A helix crowded with acidic side chains poses an awkward problem for a binder. Its charges are comfortable in water, and the nonpolar surface between them is small. The site here, on the alphaproteobacterial nucleoid-associated protein E4H34_05265, was such a helix, flanked by short strand and loop segments.

Target sequence: MREILEQAKQMQQKAADMQRAMADVEVEGAAGGGMVRAVLSGNGVLKRVIIDPSLMKESEREILEDLVVAAHGDAKAKLERRMADEMKELAGKFGLPPGLGI

Starting nanobody: QVQLVESGGGLVQVGGSLRLSCVVSGSISNLNIIGWYRQAPGKRREMVADIFRGDRTLYAGSVKGRFTISRDNAKKTSYLQMNNVKPEDTGVYYCRLYYGLSYWGQGTQVTVSS

The two are predicted to dock like this:
Amino acid sequence: MREILEQAKQMQQKAADMQRAMADVEVEGAAGGGMVRAVLSGNGVLKRVIIDPSLMKESEREILEDLVVAAHGDAKAKLERRMADEMKELAGKFGLPPGLGI
Amino acid sequence: QVQLVESGGGLVQVGGSLRLSCVVSGSISNLNIIGWYRQAPGKRREMVADIFRGDRTLYAGSVKGRFTISRDNAKKTSYLQMNNVKPEDTGVYYCRLYYGLSYWGQGTQVTVSS
């Protein structure tokens, strides 16, 4: 009983440390064959948007807007996968089944 | 939960035509931004075509004039009409939906033979 509680505390501490470290991680999403890229921090903050100059025309405005949304969604999906993988690895180190799929 | 399923792939002769379909299911209300990507063995997945709000489209240079992307919002389906296919069009074709997150299908194989 005591060992289980201490292990849970250690896992909680490690998860908190990981969450803090994620602020320094960057994930890049892309859309339109790379014409728009969006970079998110591990905490989900949008850090940068990189836009191909060919989209910098009035006639391309609506496509640019949609590609920014799409690139952001791509980055967010990658971040969510990264977070799930990190949580699965952490659970494995504390003896939890890998199939928990956090 | 959002799920994308491609179909319509197969063997096609050089210069021939093939129509791919991508059916989207789950809690979505639109296909405002949906596209097609492809991947040949040993190569990176590359964009083929995207369709946006207002039916605006973007094509890879290698397929422009030969491929046409479309969608039917009522059927939650996107289509890729492939005409005048070439050997370099061989690969696994994936649809990709941008709906808050980016969602991918499982892929359908297209093989162009002489």
């Amino acid at each position: 009983m005591r060992e289980i509680l201490e292990q849970a505390k250690q896992m909680q501490q490690k998860a908190a440390d990981m969450q803090r470290a994620m602020a320094d991680v960057e994930v890049e999403g892309a859309a339109g064959g790379g014409m728009v890229r969006a970079v998110l921090s591990g905490n989900g903050v949008l850090k940068r948007v990189i836009i191909d100059p060919s989209l910098m025309k009035e006639s391309e405005r609506e496509i640019l807007e949609d590609l920014v949304v799409a690139a952001h969604g791509d980055a967010k999906a990658k971040l969510e996968r990264r977070m799930a993988d990190e949580m699965k690895e952490l659970a494995g180190k504390f003896g939890l089944p890998p199939g928990l799929g956090i | 939960q959002v799920q994308l399923v491609e179909s319509g792939g197969g063997l096609v002769q050089v210069g021939g035509s093939l129509r791919l379909s991508c059916v989207v299911s789950g809690s979505i209300s639109n296909l405002n931004i949906i596209g097609w990507y492809r991947q040949a063995p040993g190569k990176r997945r590359e964009m083929v075509a995207d369709i946006f709000r207002g039916d605006r489209t973007l094509y890879a240079g290698s397929v422009k004039g030969r491929f046409t992307i479309s969608r039917d919002n009522a059927k939650k389906t996107s289509y890729l009409q492939m005409n005048n296919v070439k050997p370099e069009d061989t690969g696994v074709y994936y649809c990709r939906l941008y709906y808050g997150l980016s969602y991918w299908g499982q892929g359908t194989q297209v093989t162009v033979s002489s």

Numbering is sequential along each chain and follows no antibody scheme. Nothing was measured: the structures were computer models, and the binding effects were predictions drawn from them. Each trial altered the best design so far, called the parent sequence.

## Trial 1: positions 50 and 101

The binder took D to T at position 50, which had grazed target G32 and L67, and L to K at position 101, which had rested against target K76, A77 and E80. The predicted effect was weaker binding. No reliable pose emerged, though lysine may have been repelled by target K76.

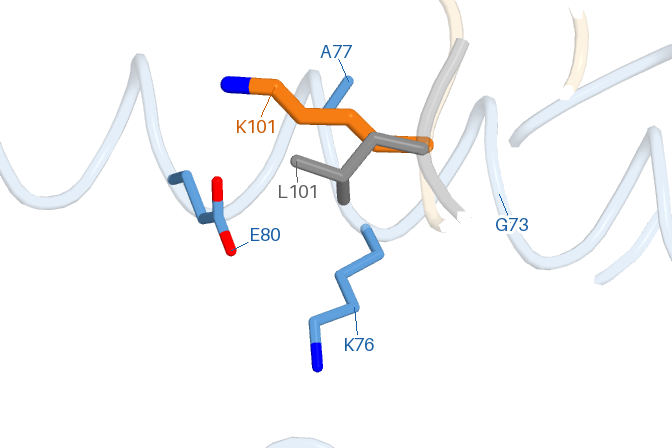
L to K at position 101 (old side chain gray, new orange), overlaid on the parent's pose near target G73, K76, A77 and E80 (blue). Dashes in these pictures mark polar contacts in a single prediction; the discussion ignores those that don't recur across predictions.

## Trial 2: positions 54 and 102

Next came G to R at position 54, a CDR2 site without steady contact, and S to A at position 102, which touched target D74 and shared a backbone hydrogen bond with G73.

This variant was predicted to bind far more tightly and became the parent sequence. Binder A102 kept both contacts, R54 took over R56's salt bridge to target E62, and R53 gained one to E65. Although some contacts with target A30 and A31 disappeared, extra positive charge plausibly suited the acidic helix. Neither swap was tested alone.

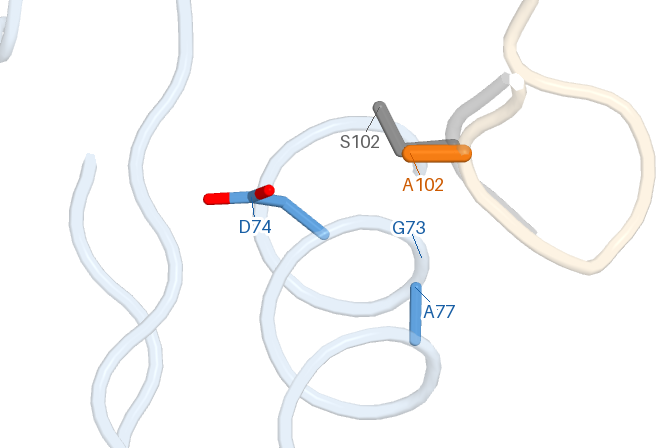
S to A at position 102, with target G73, D74 and A77.

## Trial 3: position 98

The swap was Y to K at position 98, where the CDR3 ring lay on target A70. It was expected to make binding much weaker. The model found no dependable pose, perhaps because this nonpolar patch offered a charge little compensation for leaving water.

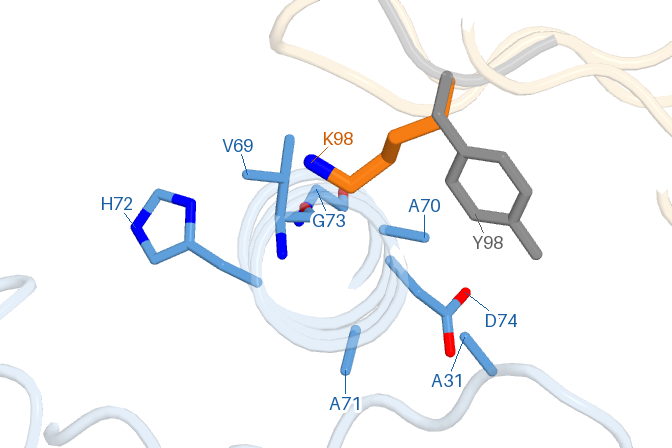
Y to K at position 98, overlaid on the parent's pose near target A31 and V69 through D74.

## Trial 4: position 33

In CDR1, I to K at position 33 replaced a side chain nestled against target D66 and V69. The predicted effect was a large loss of affinity. Lysine touched both residues but formed no salt bridge with D66, so it may have buried an unpaired charge.

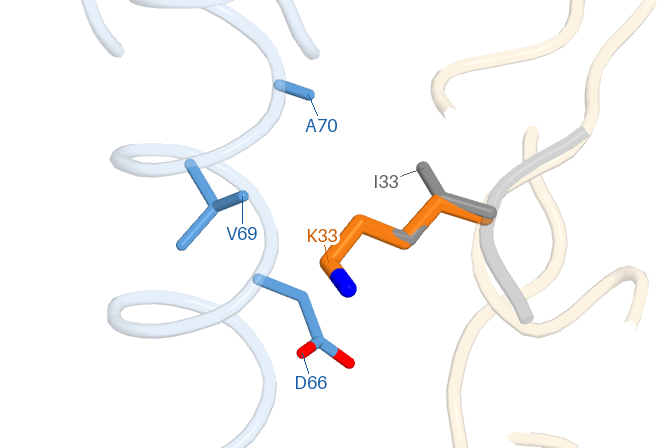
I to K at position 33, with target D66, V69 and A70.

## Trial 5: positions 50 and 53

D to S at position 50, which brushed target G32, accompanied R to T at position 53, which formed salt bridges with target E65 and D66. The variant was predicted to bind less tightly than the parent sequence. Serine made no steady contact, and threonine hydrogen-bonded to D66. Losing both salt bridges was a plausible cause.

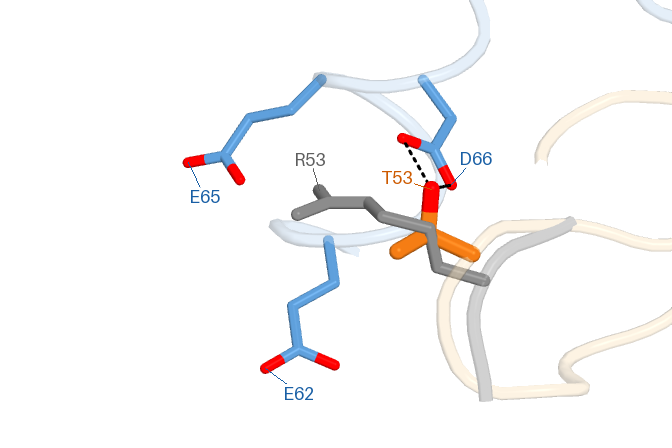
R to T at position 53, with target E62, E65 and D66.

## Trial 6: position 101

L to T at position 101 changed a CDR3 residue leaning on target K76 and E80. The swap was expected to strengthen binding, and it was carried forward. Threonine still touched K76 and added hydrogen bonds to E80 and the backbone of A77. Its small, partly polar side chain apparently suited this charged end of the site.

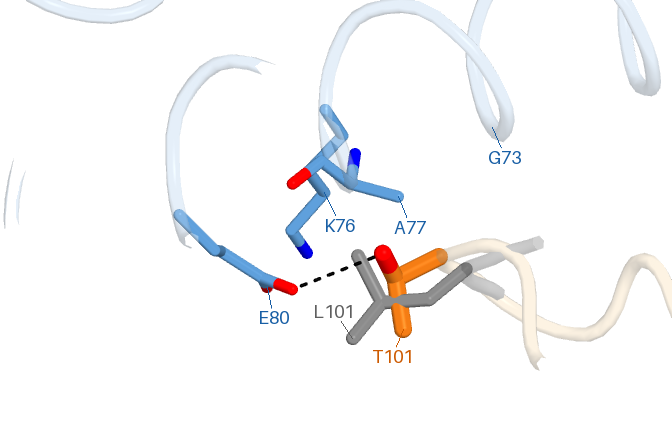
L to T at position 101, with target G73, K76, A77 and E80.

## Trial 7: position 33

I to L at position 33 moved a branch in the side chain touching target D66 and V69. The modelled effect was much weaker binding. Leucine kept D66 but lost V69, and contacts shifted elsewhere, suggesting that shape mattered here as well as hydrophobicity.

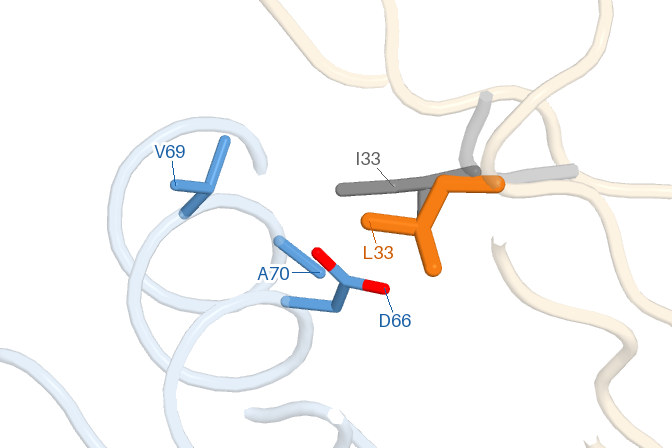
I to L at position 33, with target D66, V69 and A70.

## Trial 8: positions 52 and 53

F to K at position 52 removed a ring covering target I63, D66 and L67, while R to N at position 53 removed the charge paired with target E65 and D66. Predicted binding fell far below that of the parent sequence. No credible pose remained, and either loss could have been responsible.

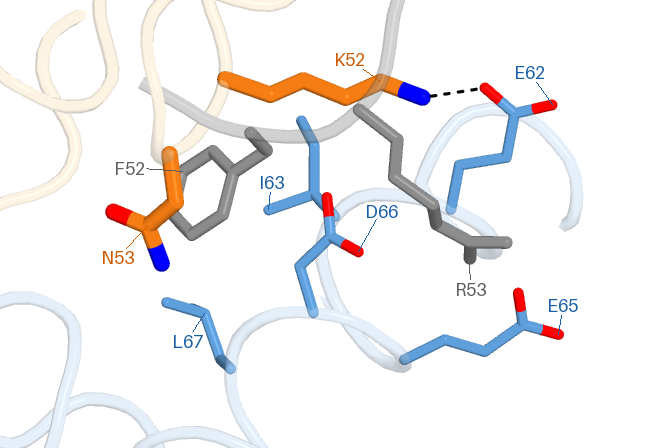
F to K at position 52 and R to N at position 53, with target E62, I63, E65, D66 and L67.

## Trial 9: positions 54 and 102

The swaps were R to F at position 54, the partner of target E62, and A to P at position 102, whose backbone bonded to target G73. Together they were expected to weaken binding. Phenylalanine touched E62 without a salt bridge. Proline, which has no amide hydrogen, met D74 and A77 but lost the G73 bond. Both losses may have contributed.

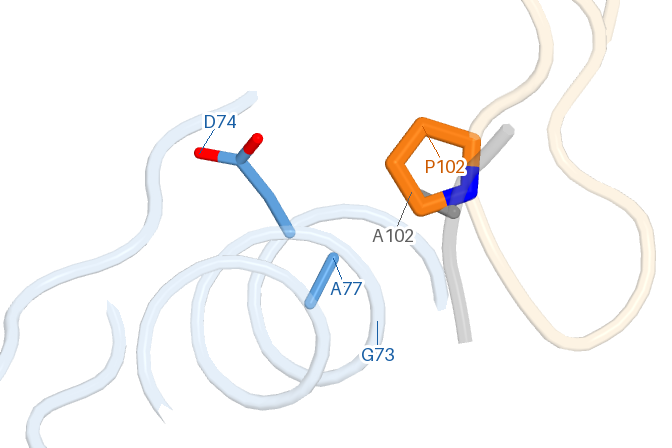
A to P at position 102, with target G73, D74 and A77.

## Trial 10: positions 56 and 102

R to Y at position 56 replaced a contact with target S59, E60 and I63, and A to D at position 102 changed the partner of target G73. The predicted effect was far weaker binding. No pose was trustworthy, but removing a positive charge and adding a negative one probably suited this acidic surface poorly.

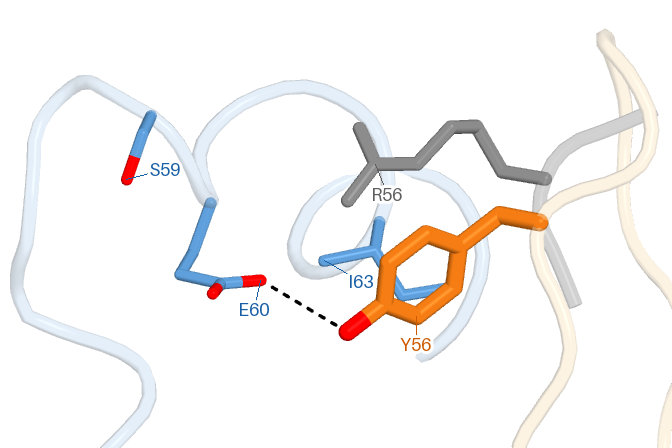
R to Y at position 56, with target S59, E60 and I63.

## Trial 11: positions 98 and 101

Y to M at position 98, over target A70, came with T to E at position 101, beside target K76, A77 and E80. The variant was predicted to bind much less tightly. With no settled pose to inspect, repulsion between the new glutamate and target E80 remained only a guess.

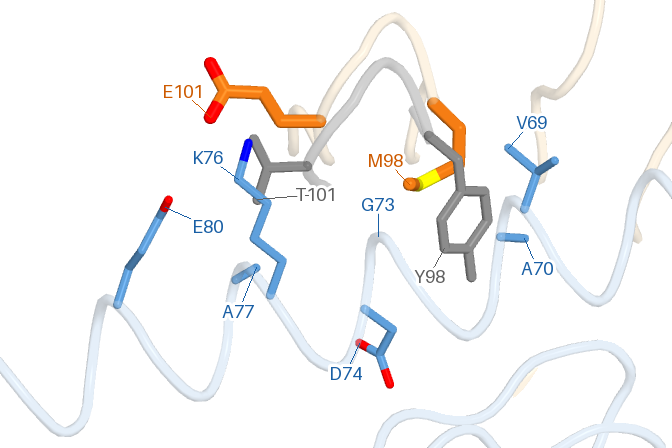
Y to M at position 98 and T to E at position 101, with target V69, A70, G73, D74, K76, A77 and E80.

## Trial 12: positions 28 and 98

This trial combined I to V at position 28, which had no steady contact, with Y to I at position 98, on target A70. The pair was expected to make binding stronger, and both swaps entered the parent sequence. Valine stayed off the interface, while isoleucine spanned target V69, A70 and G73. A compact branched group may have fitted that shallow patch better, though its effect was not isolated.

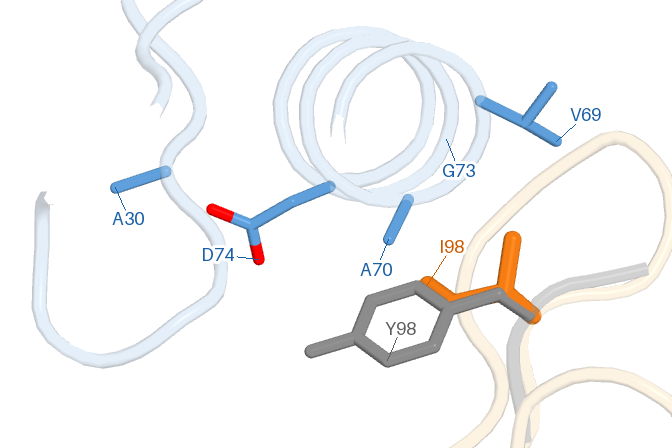
Y to I at position 98, with target A30, V69, A70, G73 and D74.

## Trial 13: positions 58 and 101

L to F at position 58 enlarged a residue lying against target M35, I63 and L67. T to L at position 101 removed the hydroxyl near target A77 and E80.

The computed effect was far weaker binding. Phenylalanine traded M35 for G32, and leucine only grazed K76. Binder M47 lost target G32 and G33, and binder R96 lost its salt bridge to D74, hinting that the added bulk unsettled the interface.

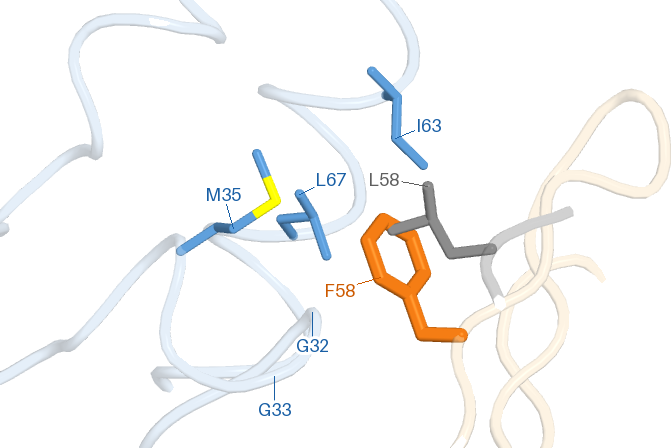
L to F at position 58, with target G32, G33, M35, I63 and L67.

## Trial 14: positions 33 and 52

I to L at position 33, on target D66 and V69, was paired with F to V at position 52, on target I63, D66 and L67. Predicted binding was weaker than for the parent sequence. This time leucine kept V69 and added A70, so lost contact alone was an incomplete account of its earlier result. Valine reached only D66, probably leaving the hydrophobic pair poorly covered.

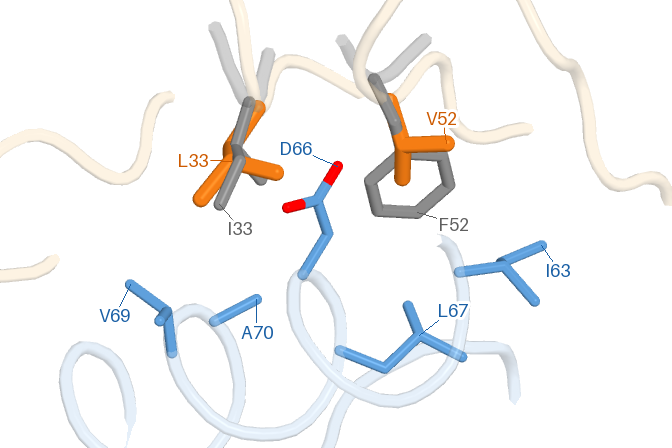
I to L at position 33 and F to V at position 52, with target I63, D66, L67, V69 and A70.

## Trial 15: positions 52 and 100

F to Y at position 52 added a hydroxyl to the ring on target I63, D66 and L67. G to D at position 100 changed a residue skimming target H72, G73 and K76. These swaps were expected to make binding weaker. Tyrosine kept all three partners and aspartate made a backbone hydrogen bond with K76, so the contacts did not explain the decline.

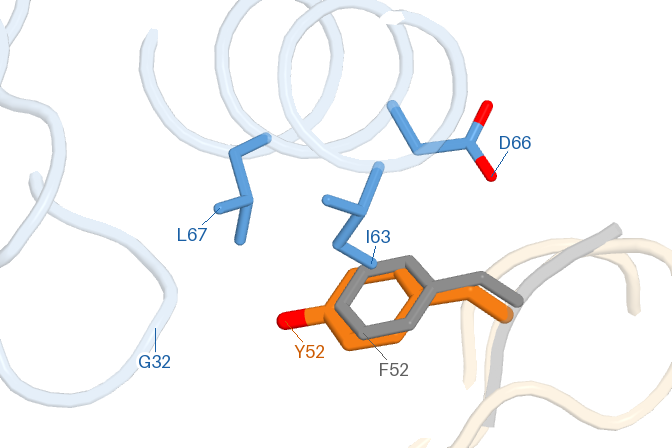
F to Y at position 52, with target G32, I63, D66 and L67.

## Trial 16: positions 98 and 100

I to F at position 98, across target V69, A70 and G73, joined G to L at position 100, lightly touching target H72, G73 and K76. The predicted effect was weaker binding. Like tyrosine before it, phenylalanine touched only A70, and leucine made just glancing contacts. The extra bulk seemed to buy no packing.

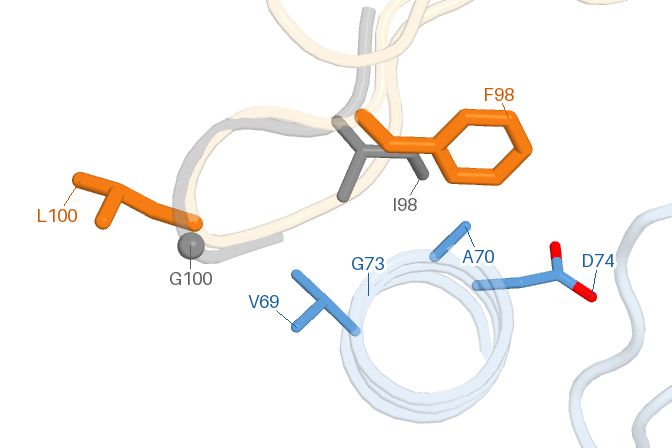
I to F at position 98 and G to L at position 100, with target V69, A70, G73 and D74.

## Trial 17: positions 98 and 101

I to P at position 98, on target V69, A70 and G73, came with T to S at position 101, against target K76, A77 and E80. The variant was predicted to bind far less tightly. Proline retained only A70 and serine only the E80 hydrogen bond. Binder I33 and L58 also lost contacts, suggesting a wider loosening.

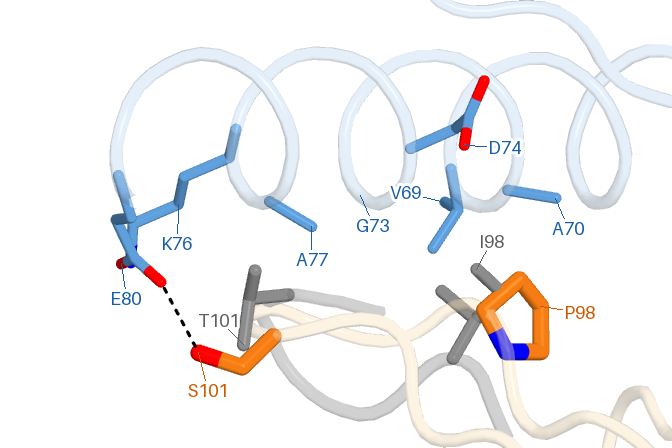
I to P at position 98 and T to S at position 101, with target V69, A70, G73, D74, K76, A77 and E80.

## What the predictions favor

The best design came from trial 12 and carried V28, R54, I98, T101 and A102. Its interface was modelled with confidence, and it was predicted to bind far more tightly than the starting nanobody.

Final sequence: QVQLVESGGGLVQVGGSLRLSCVVSGSVSNLNIIGWYRQAPGKRREMVADIFRRDRTLYAGSVKGRFTISRDNAKKTSYLQMNNVKPEDTGVYYCRLIYGTAYWGQGTQVTVSS

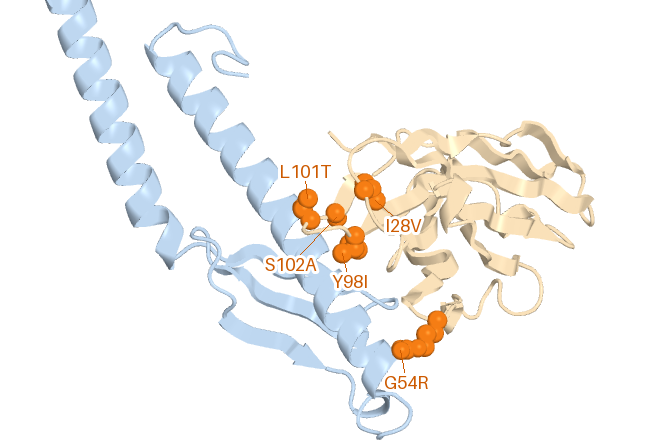
The final complex, target pale blue and binder pale orange, with side chains changed from the start as orange spheres.

The predictions favored positive charge facing the target's acids: binder R53 with E65 and D66, R54 with E62, R56 with E60, and R96 with D74. Between these, they favored closely fitted nonpolar groups: binder I33 on D66 and V69, F52 and L58 on I63 and L67, M47 on G32 and G33, and I98 across V69, A70 and G73. Farther along the helix, they preferred a small hydrogen-bonding threonine at binder position 101, and a backbone at 102 able to bond with target G73.

The clearest things to avoid were lysine at binder positions 33 and 98, and even leucine at 33. Paired swaps argued less directly against removing CDR2 arginines, adding acids to CDR3, enlarging L58 or G100, and putting proline at 98 or 102.